# Reshaping an antibody interface against an Lrp/AsnC family regulator

A phenylalanine in a loop of the target, a bacterial Lrp/AsnC family transcriptional regulator, offers its aromatic ring to the VL domain of an antibody Fv. Nearby helices and strands complete the site. All structures and binding effects described here come from computation, not from laboratory measurement.

Target sequence: MVTAIVLIKSERDQISSLAKGLIEVKGVAEVYSVAGRYDLVVVVKVQQMDELAQCISDDMRKQRGIVETETLIAFRAFSDQELAIGYDLGLD

Starting Fv: VH: EVQLLESGGGLVQPGGSLRLSCAASGFTFSYYDMNWVRQAPGKGLEWVSSIRSSGDSTYYADSVKGRFTISRDNSKNTLYLQMNSLRAEDTAVYYCAGSQFHGIFDVWGQGTTVTVSS VL: DIQMTQSPSSLSASVGDRVTITCRSSQRILGGLNWYQQKPGKAPKLLIFVGEYLMSGVPSRFRGSGSETDFTLTISGLQPEDSATYYCQQFLSEHFTFGGGTKVEIK

Backbone model:
Amino acid sequence: MVTAIVLIKSERDQISSLAKGLIEVKGVAEVYSVAGRYDLVVVVKVQQMDELAQCISDDMRKQRGIVETETLIAFRAFSDQELAIGYDLGLD
Amino acid sequence: EVQLLESGGGLVQPGGSLRLSCAASGFTFSYYDMNWVRQAPGKGLEWVSSIRSSGDSTYYADSVKGRFTISRDNSKNTLYLQMNSLRAEDTAVYYCAGSQFHGIFDVWGQGTTVTVSS
Amino acid sequence: DIQMTQSPSSLSASVGDRVTITCRSSQRILGGLNWYQQKPGKAPKLLIFVGEYLMSGVPSRFRGSGSETDFTLTISGLQPEDSATYYCQQFLSEHFTFGGGTKVEIK
Repeated sequence: MVTAIVLIKSERDQISSLAKGLIEVKGVAEVYSVAGRYDLVVVVKVQQMDELAQCISDDMRKQRGIVETETLIAFRAFSDQELAIGYDLGLD
Repeated sequence: EVQLLESGGGLVQPGGSLRLSCAASGFTFSYYDMNWVRQAPGKGLEWVSSIRSSGDSTYYADSVKGRFTISRDNSKNTLYLQMNSLRAEDTAVYYCAGSQFHGIFDVWGQGTTVTVSS
Repeated sequence: DIQMTQSPSSLSASVGDRVTITCRSSQRILGGLNWYQQKPGKAPKLLIFVGEYLMSGVPSRFRGSGSETDFTLTISGLQPEDSATYYCQQFLSEHFTFGGGTKVEIK
């Protein structure tokens, strides 16, 4: 599973409509409205590079109101399952 | 379909200058980070320089910093490398490489040869 | 800069063999590593990105693994067209670096 984080600046009057449009894009798992220099944070999860490119470089860019994007490809996900492998709280 | 074509290589004396160009076609150039990667005769690949898709951030290997300048013109779909104060160790094939996602070199040109010799 | 040490520098193997190439980083890179194939006189070609994901059109006999400082590229069932030089490349830092290369020859 390839994961990418897309940081989006939106035109001010279009943040909510953009977020609603983005969540419908295939490959988009989550959309967050955030504080800071960006307006939205999008989590993308797909199986292959071609799907990642289709989602981020094509389908997401068709949405109205995007001023700027920055894409961060995730190297490794850290989760409770991976962190808990050598750690058992229930039977010690 | 997707193509990168380098030009501007040649023979130059030590201390000289060259400007390399890379013409892009078949994809949206302004979406790609762009890179120069070189390969000395019989040697491995060496990253030289990168520029972000917007052109606002540039990066250089220590071996070329202060001597080489990377730039791009998104209106002309062209990447450039200005090479000054050339040295014999800069002799290499210079590849233009595109990154749809930062740090992943998924599109490559055929290279242009730079020879620095007295 | 993050140094990438690749081994062996060359190997010779028969069609059908299993070949393993290693790449070691001077610090943890958390899987931020790509593999490239380069045939003589040609530009490099991206095979594997982010340690393990195959590019479209790359045969399934290629496999990337590793996640810390030690990474491997495995070719299971070597084919004549796999004769090439292979490079790893880290992209954790903005100063990308390549391994020294591994030349794979067919006996």

Numbering is sequential along each chain. Binder residues are marked VH or VL, and unmarked residues, such as that phenylalanine, F75, are the target's. Each trial is compared with the template, the best design so far.

## Trial 1

The swaps are F to M at VH position 101 and L to I at VL position 30. VH F101, in CDR-H3, packs against M49, L52, A53, I56, T71 and I73, while VL L30 grazes F75, R76 and F78. Predicted affinity decreases sharply. No reliable pose emerges, perhaps because flexible methionine covers this largely hydrophobic patch less well than a ring.

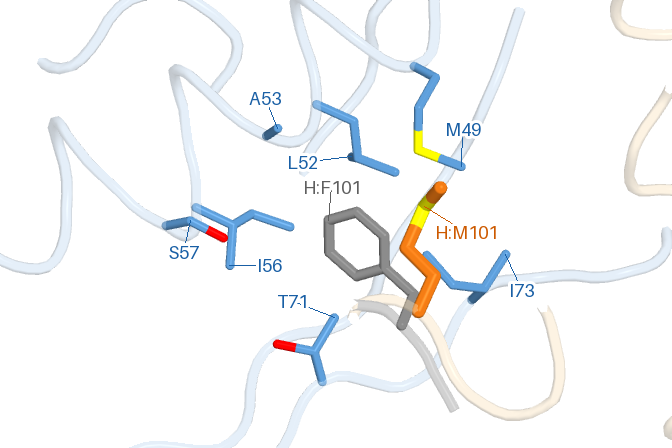
F to M at VH position 101, overlaid on the template's pose near M49, L52, I56 and I73, with the old side chain gray, the new orange and target residues blue. Only one of the repeated predictions is pictured each time, with dashes for its possible hydrogen bonds; the text follows the consensus of the predictions, so the two can differ.

## Trial 2

Two CDR-L3 residues resting on F75 change: F to L at VL position 91 and L to N at VL position 92. Predicted affinity is essentially unchanged, and the template stays. Both replacements still touch F75, suggesting some tolerance here, although VH Q100 loses its hydrogen bond to S57.

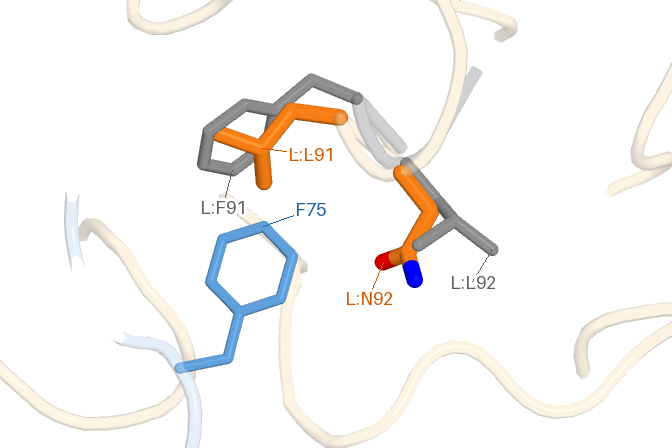
F to L at VL position 91 and L to N at VL position 92, beside F75.

## Trial 3

L to M at VL position 30, which skims the F75 loop, accompanies F to V at VL position 49, a framework contact for V2 and M49. Little change in affinity is expected, so neither is kept. VL M30 packs on F75 and F78, but VL V49 loses V2 and VH I104 leaves M49. Gains and losses may cancel.

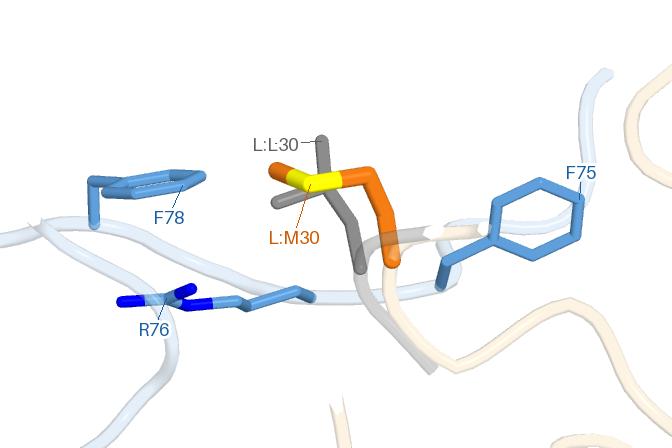
L to M at VL position 30, with F75, R76 and F78.

## Trial 4

This trial combines I to F at VL position 29, which only brushes F75, with L to M at VL position 92, which lies against it. The pair is expected to reduce affinity. Its placement is uncertain; the bulkier ring might distort CDR-L1.

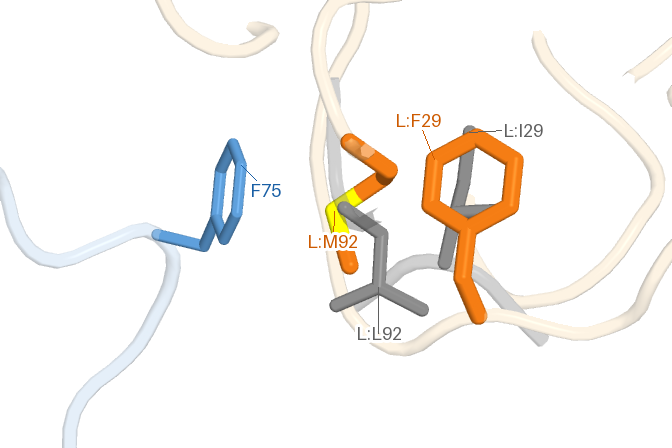
I to F at VL position 29 and L to M at VL position 92, near F75.

## Trial 5

The swaps are Y to F at VH position 31 and Y to E at VL position 53. VH Y31 leans on R61, while VL Y53 covers M1 and V2 and hydrogen-bonds to the M1 backbone. Predicted affinity decreases. The pose is unresolved, but a carboxylate plausibly suits those nonpolar side chains poorly.

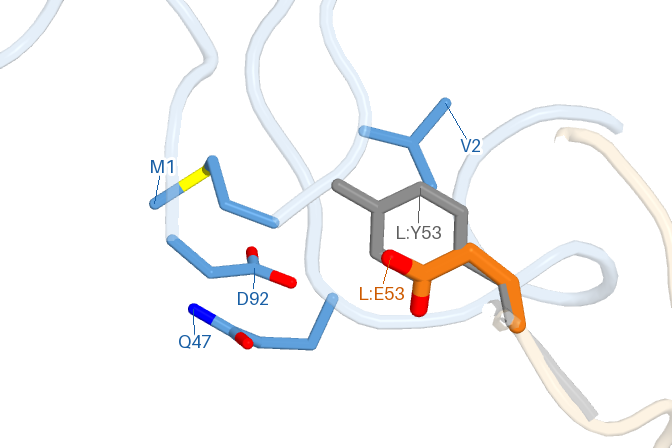
Y to E at VL position 53, with M1, V2, Q47 and D92.

## Trial 6

Y to E at VL position 53, the contact for M1 and V2, now joins H to P at VH position 102, which has no stable target contact. The combination is expected to reduce affinity. No dependable pose forms. The recurring glutamate is suspect, though proline could also constrain CDR-H3.

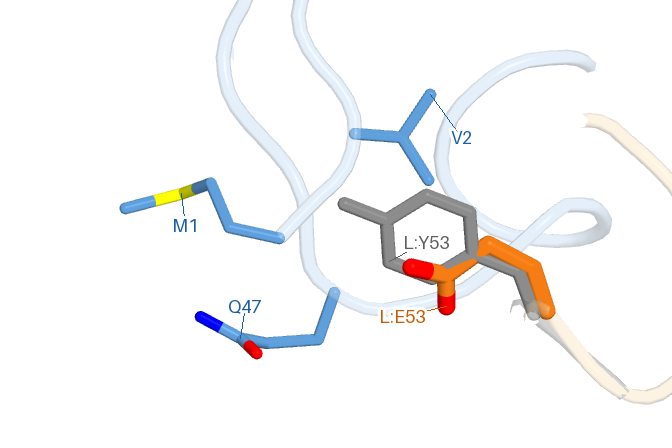
Y to E at VL position 53, beside M1, V2 and Q47.

## Trial 7

Q to I at VH position 100 replaces a hydrogen-bond partner of S57, and L to W at VL position 92 enlarges a contact with F75. Predicted affinity decreases, and the binder cannot be placed confidently. Either the lost polar group or crowding by tryptophan could be responsible.

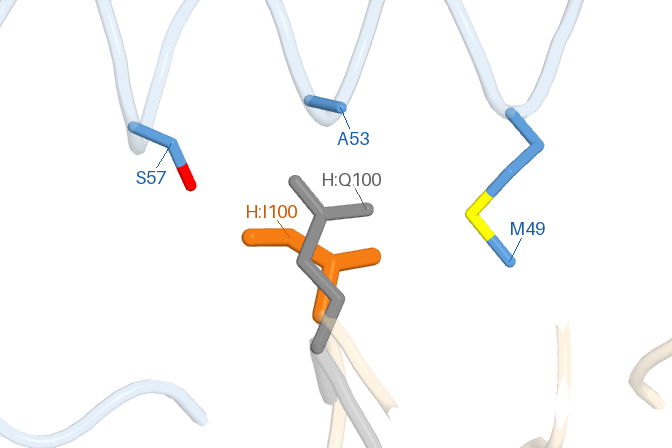
Q to I at VH position 100, near M49, A53 and S57.

## Trial 8

G to A at VL position 51, which makes no lasting target contact, is paired with L to Y at VL position 92, against F75. Predicted affinity increases, and both swaps enter the template. VL Y92 keeps the F75 contact, possibly adding favorable ring-to-ring packing. VL A51 stays off the target but might stiffen CDR-L2, so the credit cannot be assigned.

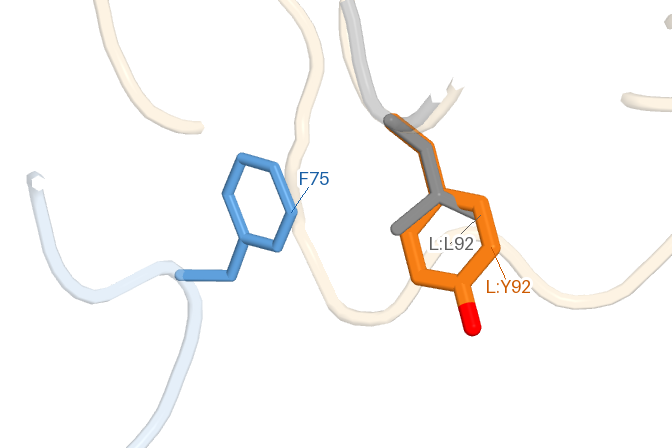
L to Y at VL position 92, beside F75.

## Trial 9

F to D at VH position 101 alters the ring on the L52, I56 and I73 patch, and Y to E at VL position 53 alters the ring on M1 and V2. The pair is expected to reduce affinity greatly. No credible pose results, probably because burying charges against hydrophobic surfaces strips them of water without compensation.

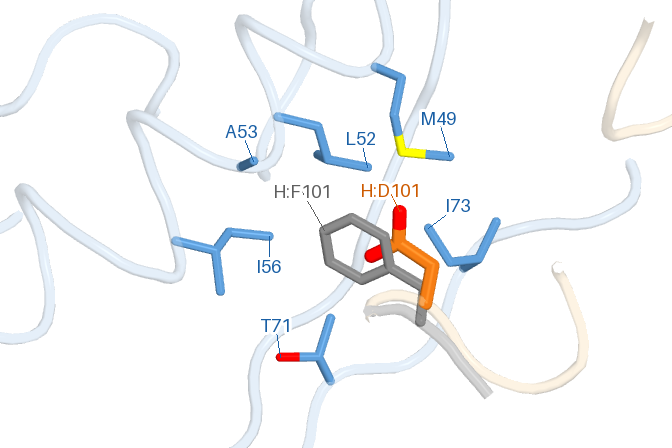
F to D at VH position 101, overlaid on the template's pose among M49, L52, I56 and I73.

## Trial 10

Both swaps are in VH: Y to F at position 31, against R61, and Q to L at position 100, now only skimming A53 and S57. Predicted affinity decreases. Yet VH F31 reaches I56, S57, R61 and T69, and VH L100 packs on A53. VH T28 gains a hydrogen bond to R61, VH R52 a salt bridge to E70, and VH F101 a contact with A4. These additions do not explain the loss.

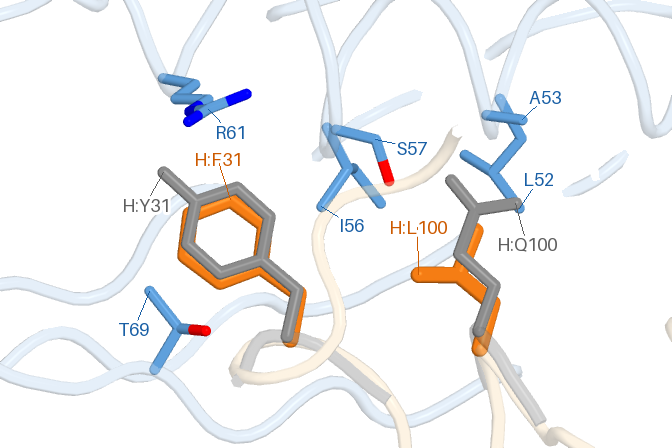
Y to F at VH position 31 and Q to L at VH position 100, with the old binder overlaid on the new pose near A53, I56, S57 and R61.

## Trial 11

Two light contacts change: Q to R at VH position 100, near A53 and S57, and G to S at VL position 32, near F75. Together they are expected to reduce affinity. The pose is indeterminate, and either larger residue may lack room.

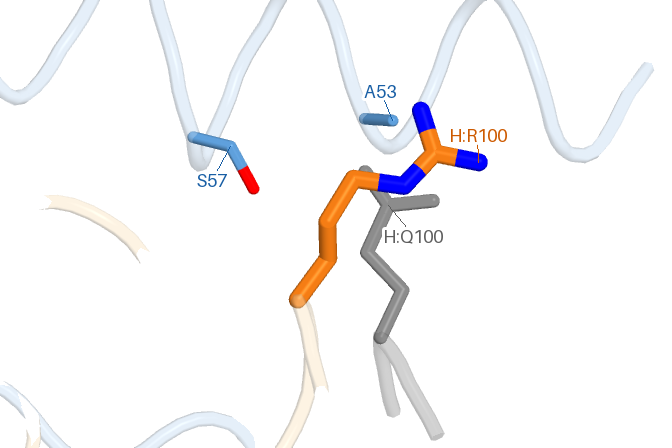
Q to R at VH position 100, with A53 and S57.

## Trial 12

Y to E at VH position 31, which rests on R61, comes with S to Y at VL position 56, which hydrogen-bonds to D50. Predicted affinity decreases. VH E31 forms a salt bridge with R61, while VL Y56 merely packs on D50. The new charge pair may not repay the lost ring and hydrogen bond.

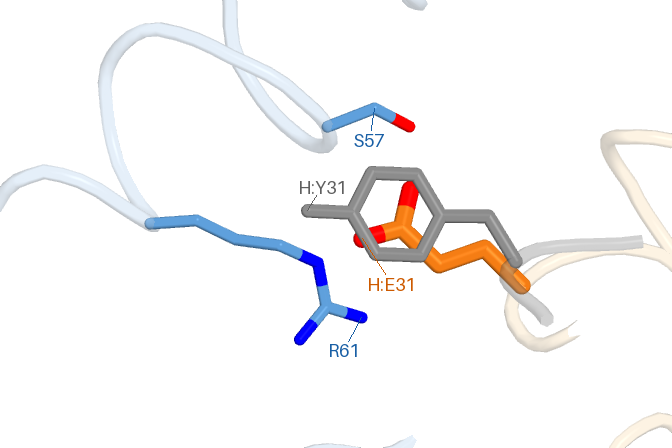
Y to E at VH position 31, beside S57 and R61.

## Trial 13

The CDR-L3 rings on F75 are exchanged, F to R at VL position 91 and Y to H at VL position 92. A large decrease in affinity is predicted, with no trustworthy pose. Since leucine and asparagine were tolerated at these positions, the likelier problem is arginine's charge beside F75, rather than polarity or ring loss alone.

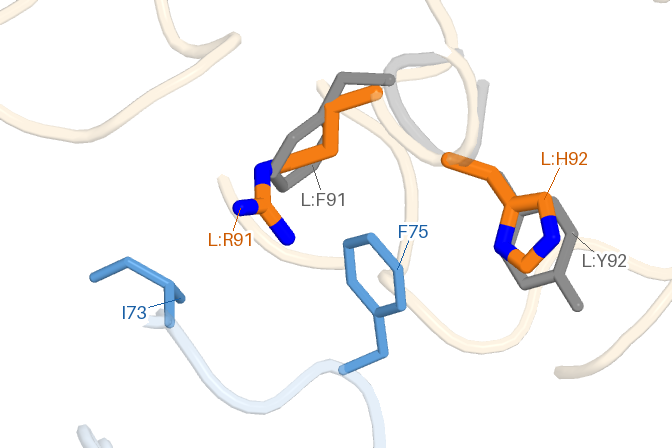
F to R at VL position 91 and Y to H at VL position 92, overlaid on the template's pose near I73 and F75.

## Trial 14

The swaps are Q to M at VH position 100, loosely beside A53 and S57, and S to E at VL position 56, the partner of D50. They are expected to reduce affinity. VH M100 packs on A53, and VH I104 and VL F49 reach I73. However, VL E56 sits close to D50, replacing a hydrogen bond with probable repulsion.

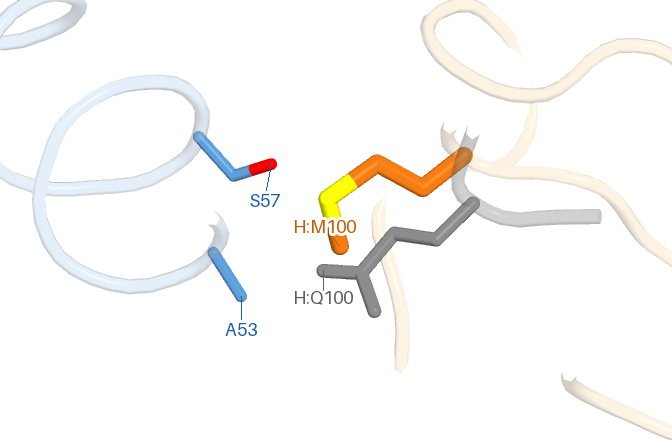
Q to M at VH position 100, near A53 and S57.

## Trial 15

F to Y at VH position 101 adds a hydroxyl to the ring on the hydrophobic patch. It accompanies L to F at VL position 54, which lacks a steady target contact. Predicted affinity increases, and both are carried forward.

The pose shifts. VH Y101 retains L52, T71 and I73 but leaves M49, A53 and I56, while VL F54 remains off the target. Packing is also lost between VH I104 and M49, VL F49 and V2, and VL V50 and F75. In exchange, VH S30 packs on E68 and hydrogen-bonds to the V67 backbone and, backbone to backbone, to T69. This hold on the strand may explain the gain, though neither swap is isolated.

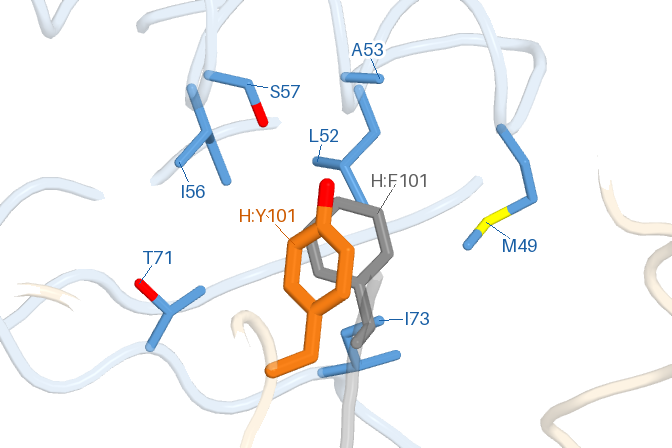
F to Y at VH position 101, with M49, L52, I56, T71 and I73.

## Trial 16

Y to F at VH position 31, now against R61, I66, E68 and T69, joins G to E at VL position 31, which has no regular target contact. The pair is expected to enhance affinity and joins the template. VL E31 forms a salt bridge with R76, VH F31 keeps all but R61, and VL F49 gains I73. The salt bridge is a plausible cause, since the VH swap appeared earlier in unfavorable pairs, but the shifted pose may also suit phenylalanine better.

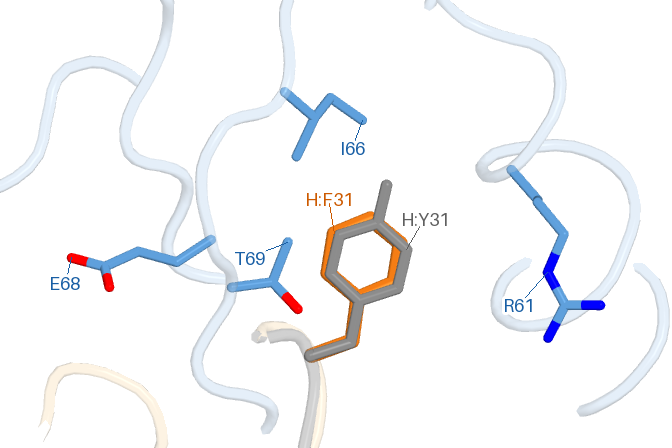
Y to F at VH position 31, with R61, I66, E68 and T69.

## Trial 17

The swaps are Q to L at VH position 100 and H to L at VH position 102. Here VH Q100 hydrogen-bonds to S57, while VH H102 hydrogen-bonds to E70, pairs with the T71 backbone and packs on L72. Predicted affinity decreases steeply. No convincing pose remains, perhaps because leucine can supply neither side-chain hydrogen bond.

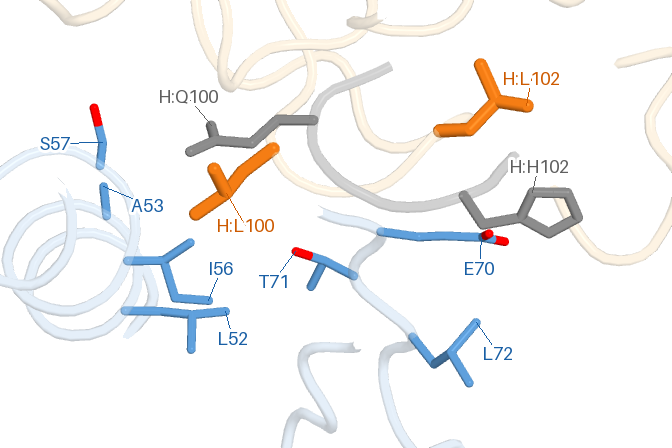
Q to L at VH position 100 and H to L at VH position 102, near S57, E70, T71 and L72.

## Trial 18

D to R at VH position 56 reverses a charge paired with R37, and Y to K at VL position 53 replaces the ring on V2 and M49. The swaps are expected to reduce affinity substantially. VH R56 bridges to E68 but lies against like-charged R37, and VL K53 keeps only V2. VH I104 gains I73, while VH S30 loses its hold on the strand. Repulsion and weaker packing probably both contribute.

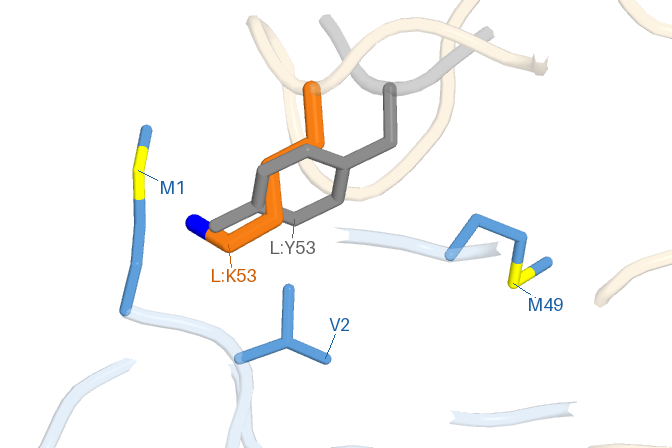
Y to K at VL position 53, with M1, V2 and M49.

## What the target wants from a binder

The best design, from trial 16, carries F31 and Y101 in VH and E31, A51, F54 and Y92 in VL. Its predicted affinity is far higher than the starting design's, and its modelled interface is moderately confident.

Final Fv: VH: EVQLLESGGGLVQPGGSLRLSCAASGFTFSFYDMNWVRQAPGKGLEWVSSIRSSGDSTYYADSVKGRFTISRDNSKNTLYLQMNSLRAEDTAVYYCAGSQYHGIFDVWGQGTTVTVSS VL: DIQMTQSPSSLSASVGDRVTITCRSSQRILEGLNWYQQKPGKAPKLLIFVAEYFMSGVPSRFRGSGSETDFTLTISGLQPEDSATYYCQQFYSEHFTFGGGTKVEIK

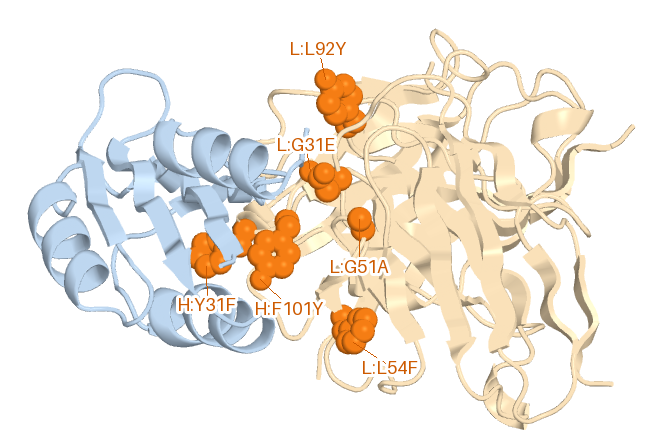
The final complex, with the target pale blue, the binder pale orange and side chains that differ from the start as orange spheres.

Because swaps came in pairs, individual preferences remain inferences. The predictions favor aromatic side chains at VH 101 against L52, T71 and I73, at VH 31 against I66, E68 and T69, and at VL 53 against V2 and M49. Around F75 they favor uncharged packing from VL L30, V50, F91 and Y92.

The favored polar contacts are VH S30 with the V67 and T69 backbone, VH R52, S53 and H102 with E70, and VH Q100 with S57. Every variant replacing that glutamine has lower predicted affinity. Acidic residues at VL 31 and VL 68 complement R76, as one at VH 56 complements R37.

The predictions disfavor charges at VH 101, VL 53 and VL 91, like charges facing D50 or R37, and trading the hydrogen-bonding side chains of CDR-H3 for purely hydrophobic ones.